User: Which surface of this Comamonadaceae histidine kinase does the 63-residue minibinder cover?

Target, possibly one domain of the protein: MKAAPGARSWIAAGVRHELLTRALPALRHDMAAPVSVIRMALLMLKRQIGAPVVDAVVCEERVALIDNQVSELVEGIRSLRDWELATTDDGITRSALVAQCVGLMRAAFDMHGVELAVDAALEPQADETRWPQGAALRYLVLGGLGYLHDGASEAGTIRIEADGGNALRLSALPRESAGASPVLDAHRAPRALAIDAIALQSLAEDLGYTVALERDSVRFPLAPG

Starting binder: GNVDRLYRLLDHFFDNPDDPNAFSKEEKRDIISQVEEILSDPGLDPITRLLAEMFVEYLEGKL

In silico complex, binder last:
Amino acid sequence: MKAAPGARSWIAAGVRHELLTRALPALRHDMAAPVSVIRMALLMLKRQIGAPVVDAVVCEERVALIDNQVSELVEGIRSLRDWELATTDDGITRSALVAQCVGLMRAAFDMHGVELAVDAALEPQADETRWPQGAALRYLVLGGLGYLHDGASEAGTIRIEADGGNALRLSALPRESAGASPVLDAHRAPRALAIDAIALQSLAEDLGYTVALERDSVRFPLAPG
Amino acid sequence: GNVDRLYRLLDHFFDNPDDPNAFSKEEKRDIISQVEEILSDPGLDPITRLLAEMFVEYLEGKL
């Protein structure tokens, strides 16, 4: 039995909210770190300006660092638009999509003893295709990662692979050999809502994408349809 | 983790950003010791490492 259209939209919105909640600590850090560097650099600059002899080279270095970190902060703020489904964009390459999503989630997955392994084929290449609807694609990648993370209690690695020129394949792999004893932080991720197959399918359908799900694998094309 | 430890130390420090003497020499030395322990983490990301290094440099200049 399928949920009514309105109910499916609310399910997908709930899934997006959960995924964004999981990414929020990394997004917050991306803004807090440049701010902290700027604050420290300003304190160091104030000390240099107050010294009996002002070292112009040191002052110039501190100013350049502040300028650089202001630029990083501006980019961090602009990146919040990456999660707005209604925003038109210039498209995103597959490598950039993967790098961005992995960057948001690696720390959380490491805390649970799950390694994110990105295949070498997904390193940046010249003349990569740019895929539209970057926000939707970011939610799909996070959704796929969440599905494998939440469903794979025995997984040691989630591998992210290119599947031809126009798709991604995410796979949960078992921990290497029995007897490996990673030191795990026993901290549990929030348990309110797991990203199960229904959640991921609802998300993909709402965004206009097809997803192929298996117990330990997720594949989706980067083109809508 | 060590990133959280650093930011807690920084938050405490930044509560008095314009008072260079808000902390005793012993408190500054204790903070430096803790930050140096954090810096020994080989997995510390580059911007957090830079921030920690700047923090130690600043505090050492205030001893």
């Amino acid at each position: 039995m399928k949920a009514a259209p309105g109910a499916r939209s609310w399910i997908a919105a709930g899934v997006r909210h959960e995924l964004l909640t999981r990414a929020l600590p990394a997004l917050r850090h991306d803004m807090a770190a440049p701010v902290s560097v700027i604050r420290m650099a300003l304190l160091m600059l104030k000390r240099q300006i107050g010294a009996p002899v002002v070292d112009a080279v040191v002052c110039e270095e501190r100013v350049a660092l502040i300028d650089n970190q202001v630029s990083e902060l501006v980019e961090g703020i602009r990146s919040l638009r990456d999660w707005e489904l209604a925003t038109t964009d210039d498209g995103i390459t597959r490598s950039a999509l993967v790098a961005q999503c992995v960057g948001l989630m690696r720390a959380a997955f490491d805390m649970h003893g799950v390694e994110l392994a990105v295949d070498a084929a997904l390193e940046p290449q010249a003349d990569e295709t740019r895929w539209p609807q970057g926000a939707a694609l970011r939610y799909l990648v996070l959704g796929g990662l969440g599905y494998l993370h939440d469903g794979a209690s025995e997984a040691g690695t989630i591998r992210i692979e290119a599947d031809g020129g126009n798709a991604l394949r995410l796979s949960a792999l078992p921990r290497e050999s029995a007897g490996a004893s990673p030191v795990l932080d026993a901290h549990r991720a929030p348990r309110a809502l797991a990203i199960d197959a229904i959640a991921l399918q609802s998300l993909a359908e709402d965004l206009g994408y097809t997803v192929a799900l298996e117990r330990d694998s997720v594949r989706f094309p980067l083109a809508p349809g | 983790g060590n990133v959280d430890r650093l930011y807690r130390l920084l938050d405490h420090f930044f509560d008095n950003p314009d008072d260079p003497n808000a902390f005793s020499k012993e408190e500054k030395r204790d903070i430096i010791s803790q930050v140096e322990e954090i810096l020994s983490d080989p997995g510390l990301d580059p911007i957090t490492r830079l921030l920690a290094e700047m923090f130690v440099e600043y505090l050492e200049g205030k001893l």

Expert: The site is a helical surface, running mainly from target His29 to Arg47, with Arg62, Leu65 and Gln69 alongside. It mixes nonpolar side chains with polar and charged ones. The structures and outcomes here are all computed, so they are plausible estimates and not measurements.

User: What does L51F do as a first step?

Expert: Binder Leu51 is in helix 3, and its contacts are unknown because the starting design has no reliable placement on the target. The mutation ranks worse than the parent sequence, meaning the best design so far, and is dropped. The placement stays uncertain with the larger aromatic side chain, so no contact explains the loss.

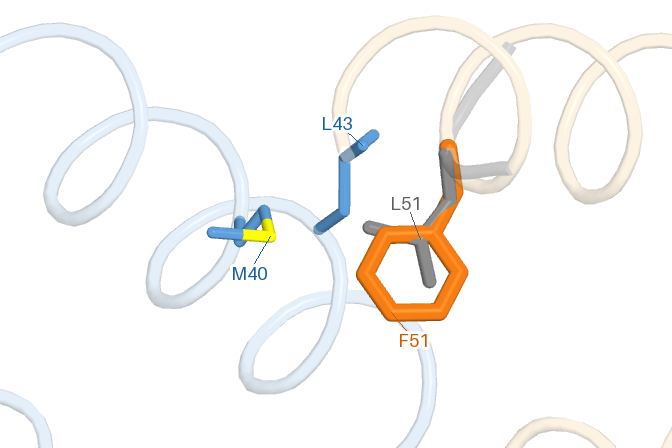
L51F near target Met40 and Leu43, with the old binder laid onto the new pose, the old side chain gray, the new one orange and target residues blue. Here and below, any dashes link polar atoms that lie close in one sampled model; the text counts only contacts that most of the models share.

User: And L51M?

Expert: This replaces the same leucine, partners still unknown, with a flexible, unbranched side chain. Predicted affinity decreases, and Leu51 stays. This variant also lacks a trustworthy pose to interpret.

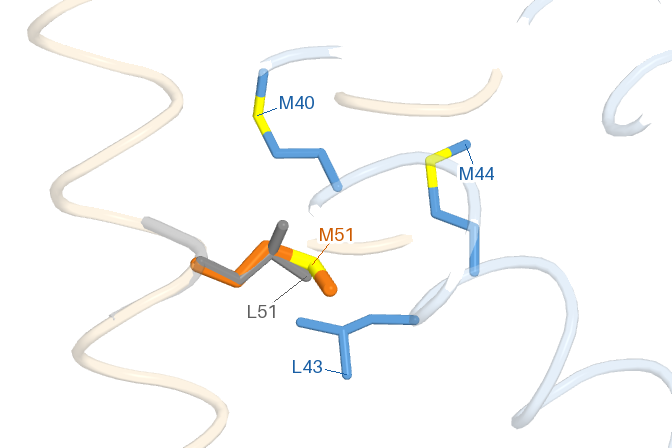
L51M near target Met40, Leu43 and Met44, with the old binder laid onto the new pose.

User: What about L10F?

Expert: Binder Leu10 lies in helix 1, with no assignable contacts. Phenylalanine here is predicted to be damaging and is not kept. The docking remains unresolved, leaving the cause open.

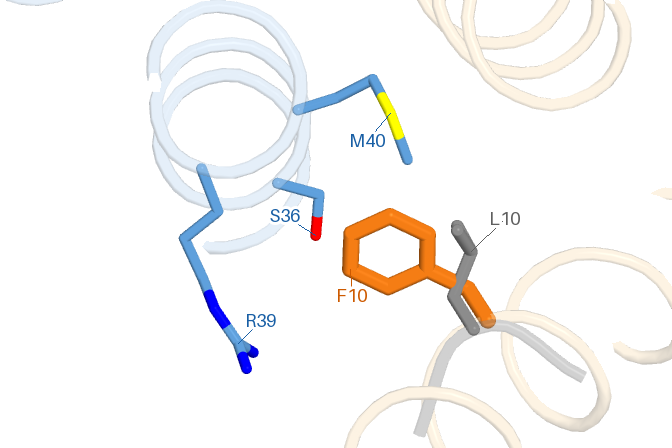
L10F with target Ser36, Arg39 and Met40.

User: How does M54Y fare?

Expert: Binder Met54 belongs to helix 3, and what it touches is likewise uncertain. The variant ranks worse than the parent sequence. Tyrosine adds a rigid ring and a hydroxyl, but without a dependable pose neither can be blamed.

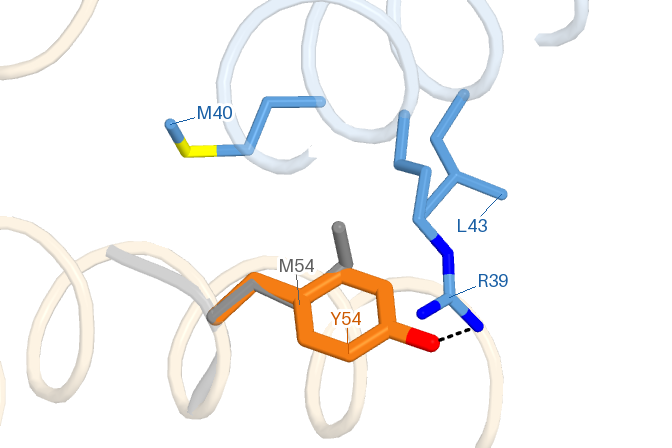
M54Y near target Arg39, Met40 and Leu43, with the old binder laid onto the new pose.

User: And M54A?

Expert: This cuts the same methionine back to a methyl group. Predicted affinity decreases, so Met54 remains. Lost nonpolar surface could matter, though the binder's position is too uncertain to tell.

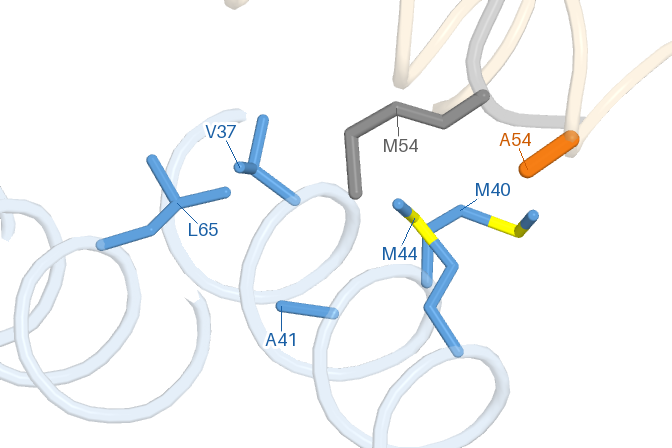
M54A with target Val37, Met40, Ala41, Met44 and Leu65.

User: What does M54I do?

Expert: It swaps that methionine for a branched side chain of similar size. The mutation is predicted to be tolerated, but brings no gain and is not carried forward. There is still no settled pose, although the three substitutions together suggest a preference for a medium-sized nonpolar residue.

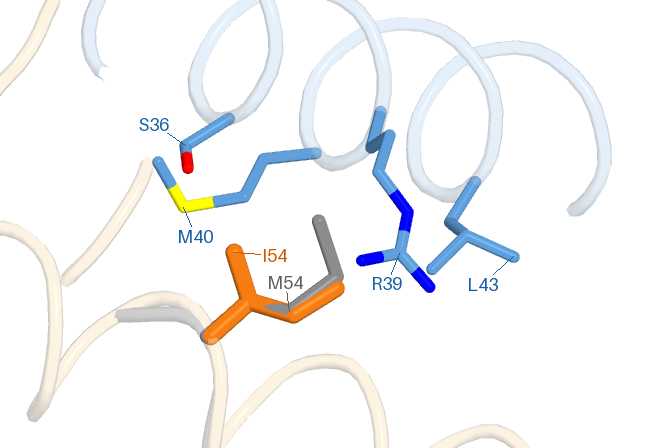
M54I near target Ser36, Arg39, Met40 and Leu43, with the old binder laid onto the new pose.

User: What happens with T48D?

Expert: Binder Thr48 sits near the start of helix 3, without identifiable target partners. This step ranks far better and becomes the parent sequence. The binder now has a defined pose, in which Asp48 rests against target His29 and forms a hydrogen bond with it. A carboxylate is a good acceptor for a histidine ring NH, so this pairing probably helps fix the helix on the target.

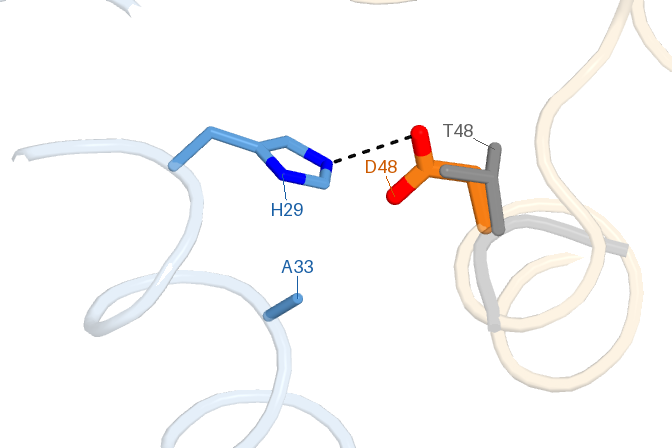
T48D with target His29 and Ala33.

User: What about K62E?

Expert: Binder Lys62, at the other end of helix 3, lies against target Arg47, putting two positive charges close together. Predicted affinity increases, and the mutation joins T48D in the parent sequence. Glu62 forms a salt bridge with Arg47, so the likely reason is that attraction replaces repulsion.

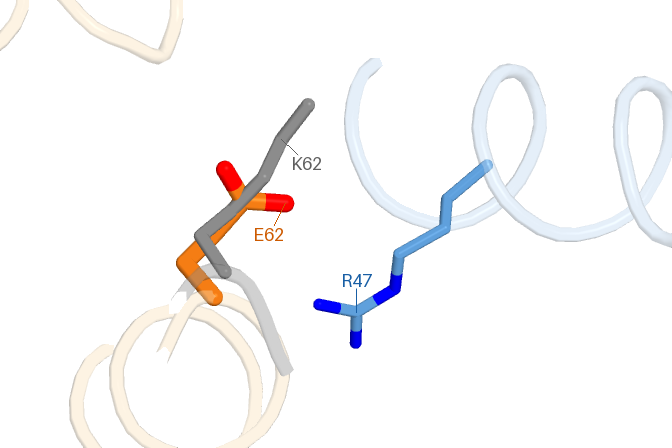
K62E with target Arg47.

User: And E60R?

Expert: Binder Glu60 is also in helix 3, but has no consistent contact with the target. The ranking is essentially unchanged, and Glu60 stays. Arginine finds no steady partner either, which may be why reversing this charge matters so little.

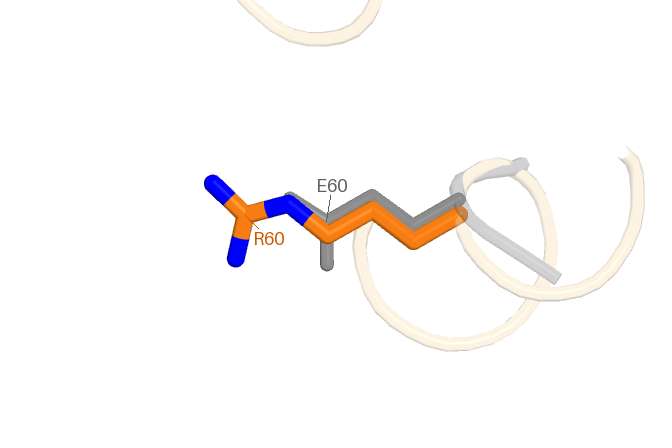
E60R, with no target residue close enough to be drawn.

User: How does P17V fare?

Expert: Binder Pro17 is in a loop and makes no persistent target contact. The mutation is predicted to be advantageous and is carried forward. Val17 packs against target Leu43, plausibly extending the hydrophobic interface. Removing proline's backbone constraint might also help the loop settle.

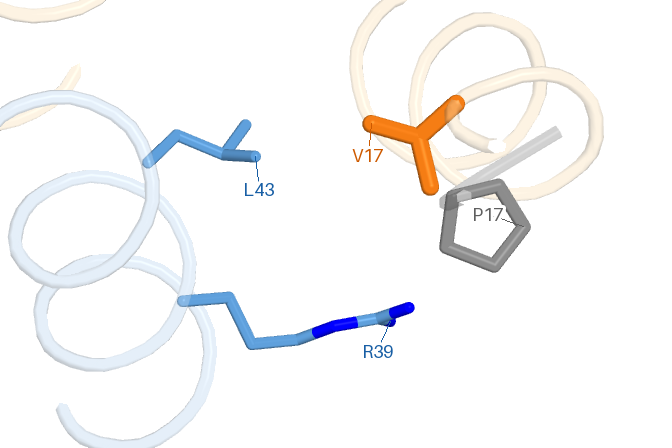
P17V with target Arg39 and Leu43.

User: What does L10F do in this parent sequence?

Expert: Binder Leu10 now just grazes target Ser36 and Met40. This time the variant ranks about the same, and leucine is retained. Phe10 packs against target Ser36, Arg39 and Met40, while binder Tyr7 loses its contact with target Ala32. The gain and the loss may cancel.

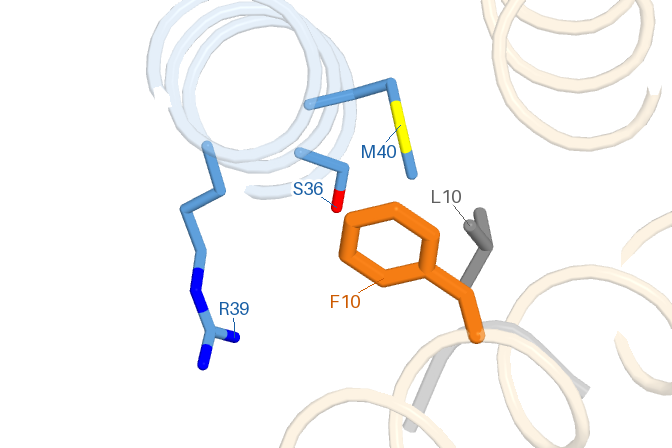
L10F with target Ser36, Arg39 and Met40.

User: What about D48S?

Expert: Binder Asp48 packs against target His29 and hydrogen-bonds to it. With serine, predicted affinity decreases, so Asp48 stays. Ser48 hardly reaches His29, the hydrogen bond is gone, and binder Ile47 loses its packing against target Pro34. Since threonine also ranks worse than aspartate, a short neutral hydroxyl seems a poor substitute for the carboxylate's reach and charge.

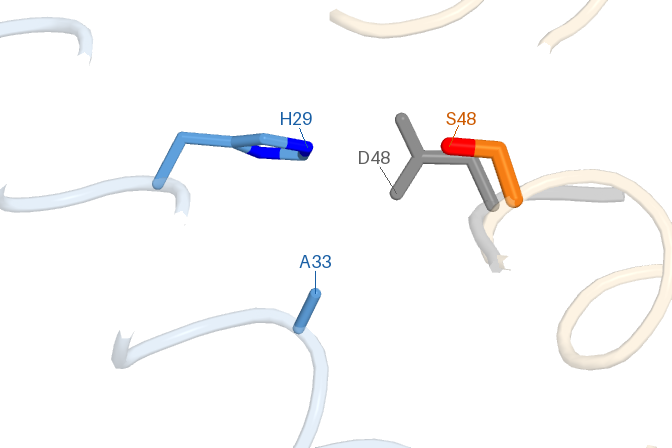
D48S with target His29 and Ala33.

User: And G61V?

Expert: Binder Gly61, late in helix 3, only brushes target Arg47. Valine is predicted to be tolerated, and the parent sequence stays as it is. Val61 does lie against Arg47, but a nonpolar contact with a flexible, charged side chain may be worth little.

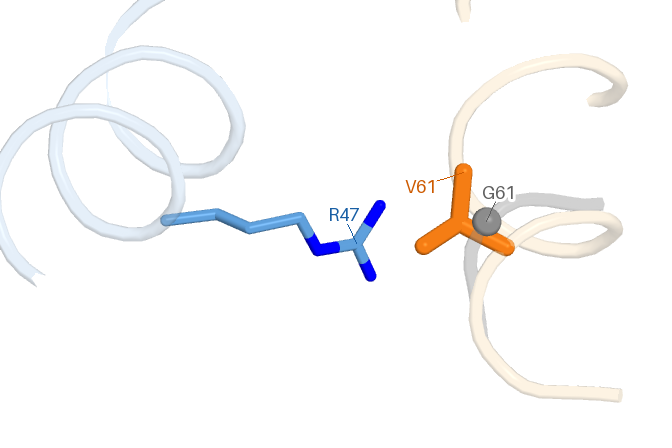
G61V with target Arg47.

User: How does L51F fare in the present background?

Expert: Binder Leu51 now nestles against target Ser36, Val37 and Met40. The step ranks worse, as it does in the starting design, and is discarded. Phe51 keeps Ser36 and Met40 but loses Val37. Binder Leu10 gains packing against target Ser36, and binder Leu50 against target Val37, apparently without compensating. The flat ring probably fits this patch less well than leucine does.

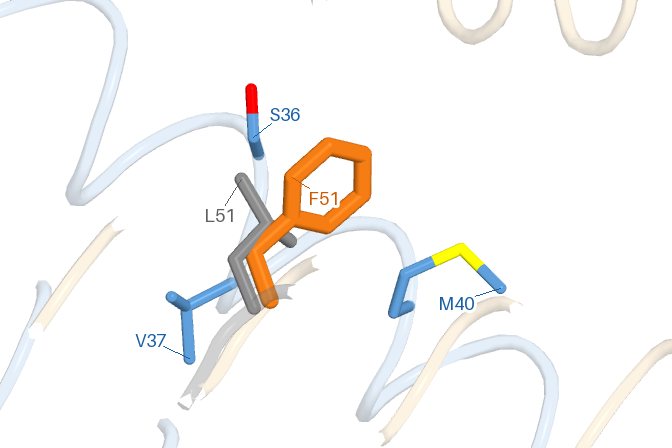
L51F with target Ser36, Val37 and Met40.

User: And L51M in this background?

Expert: The leucine being replaced again touches target Ser36, Val37 and Met40. Predicted affinity holds about level, and Leu51 stays. Met51 keeps all those partners, perhaps because a flexible chain adapts where a ring cannot. Elsewhere, binder Tyr7 trades target Ala32 for Ser36, binder Ile47 loses target Val37, and binder Asp48 no longer packs against target His29. The contacts do not explain why the same mutation ranks worse in the starting design.

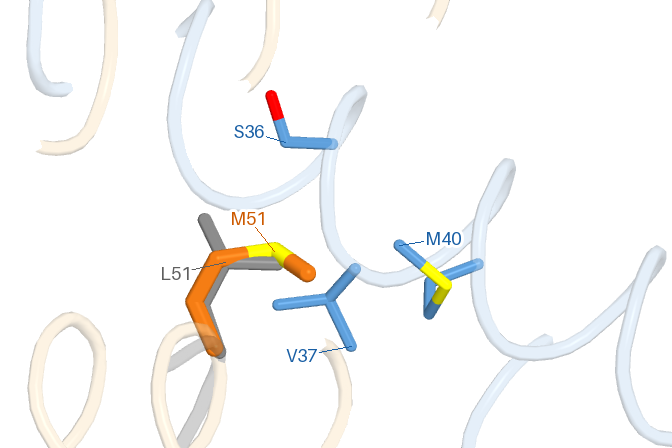
L51M with target Ser36, Val37 and Met40.

User: Which design ranks best overall?

Expert: The one carrying T48D, K62E and P17V ranks far better than the start, and its interface is predicted with confidence.

Its sequence is: GNVDRLYRLLDHFFDNVDDPNAFSKEEKRDIISQVEEILSDPGLDPIDRLLAEMFVEYLEGEL

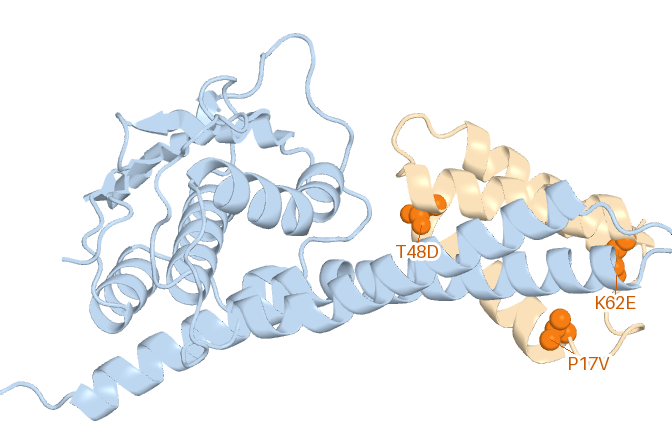
The whole final complex, with the target pale blue, the binder pale orange and the side chains changed by P17V, T48D and K62E as orange spheres.

User: What does this target want from a binder?

Expert: The predictions favor a hydrophobic middle with an acidic residue at each end of helix 3. Binder Asp48 hydrogen-bonds to target His29, and binder Glu62 pairs with target Arg47. A further salt bridge links binder Glu57 to target Arg62.

Along that helix, binder Ile47 covers target Ala33, Pro34 and Val37, and binder Leu51 covers target Ser36, Val37 and Met40. Binder Met54 reaches target Val37, Met40, Ala41, Met44 and Leu65. Medium-sized nonpolar side chains appear best at binder positions 51 and 54, though the comparisons at 54 come only from uncertain poses.

Aromatic residues complete the modelled interface, although no mutation tests them. Binder Tyr7 lies over target His29, Ala32 and Ala33, while binder Phe13, Phe14, Phe55 and Tyr58 gather around the patch formed by target Met40 and Leu43. A small nonpolar residue in the loop, binder Val17, is favored beside that leucine.

On the binder, the predictions argue against serine or threonine at 48, a positive charge at 62, proline at 17, phenylalanine at 51 and, more tentatively, tyrosine or alanine at 54. Extra bulk at 10 or 61 and a charge reversal at 60 bring no predicted gain.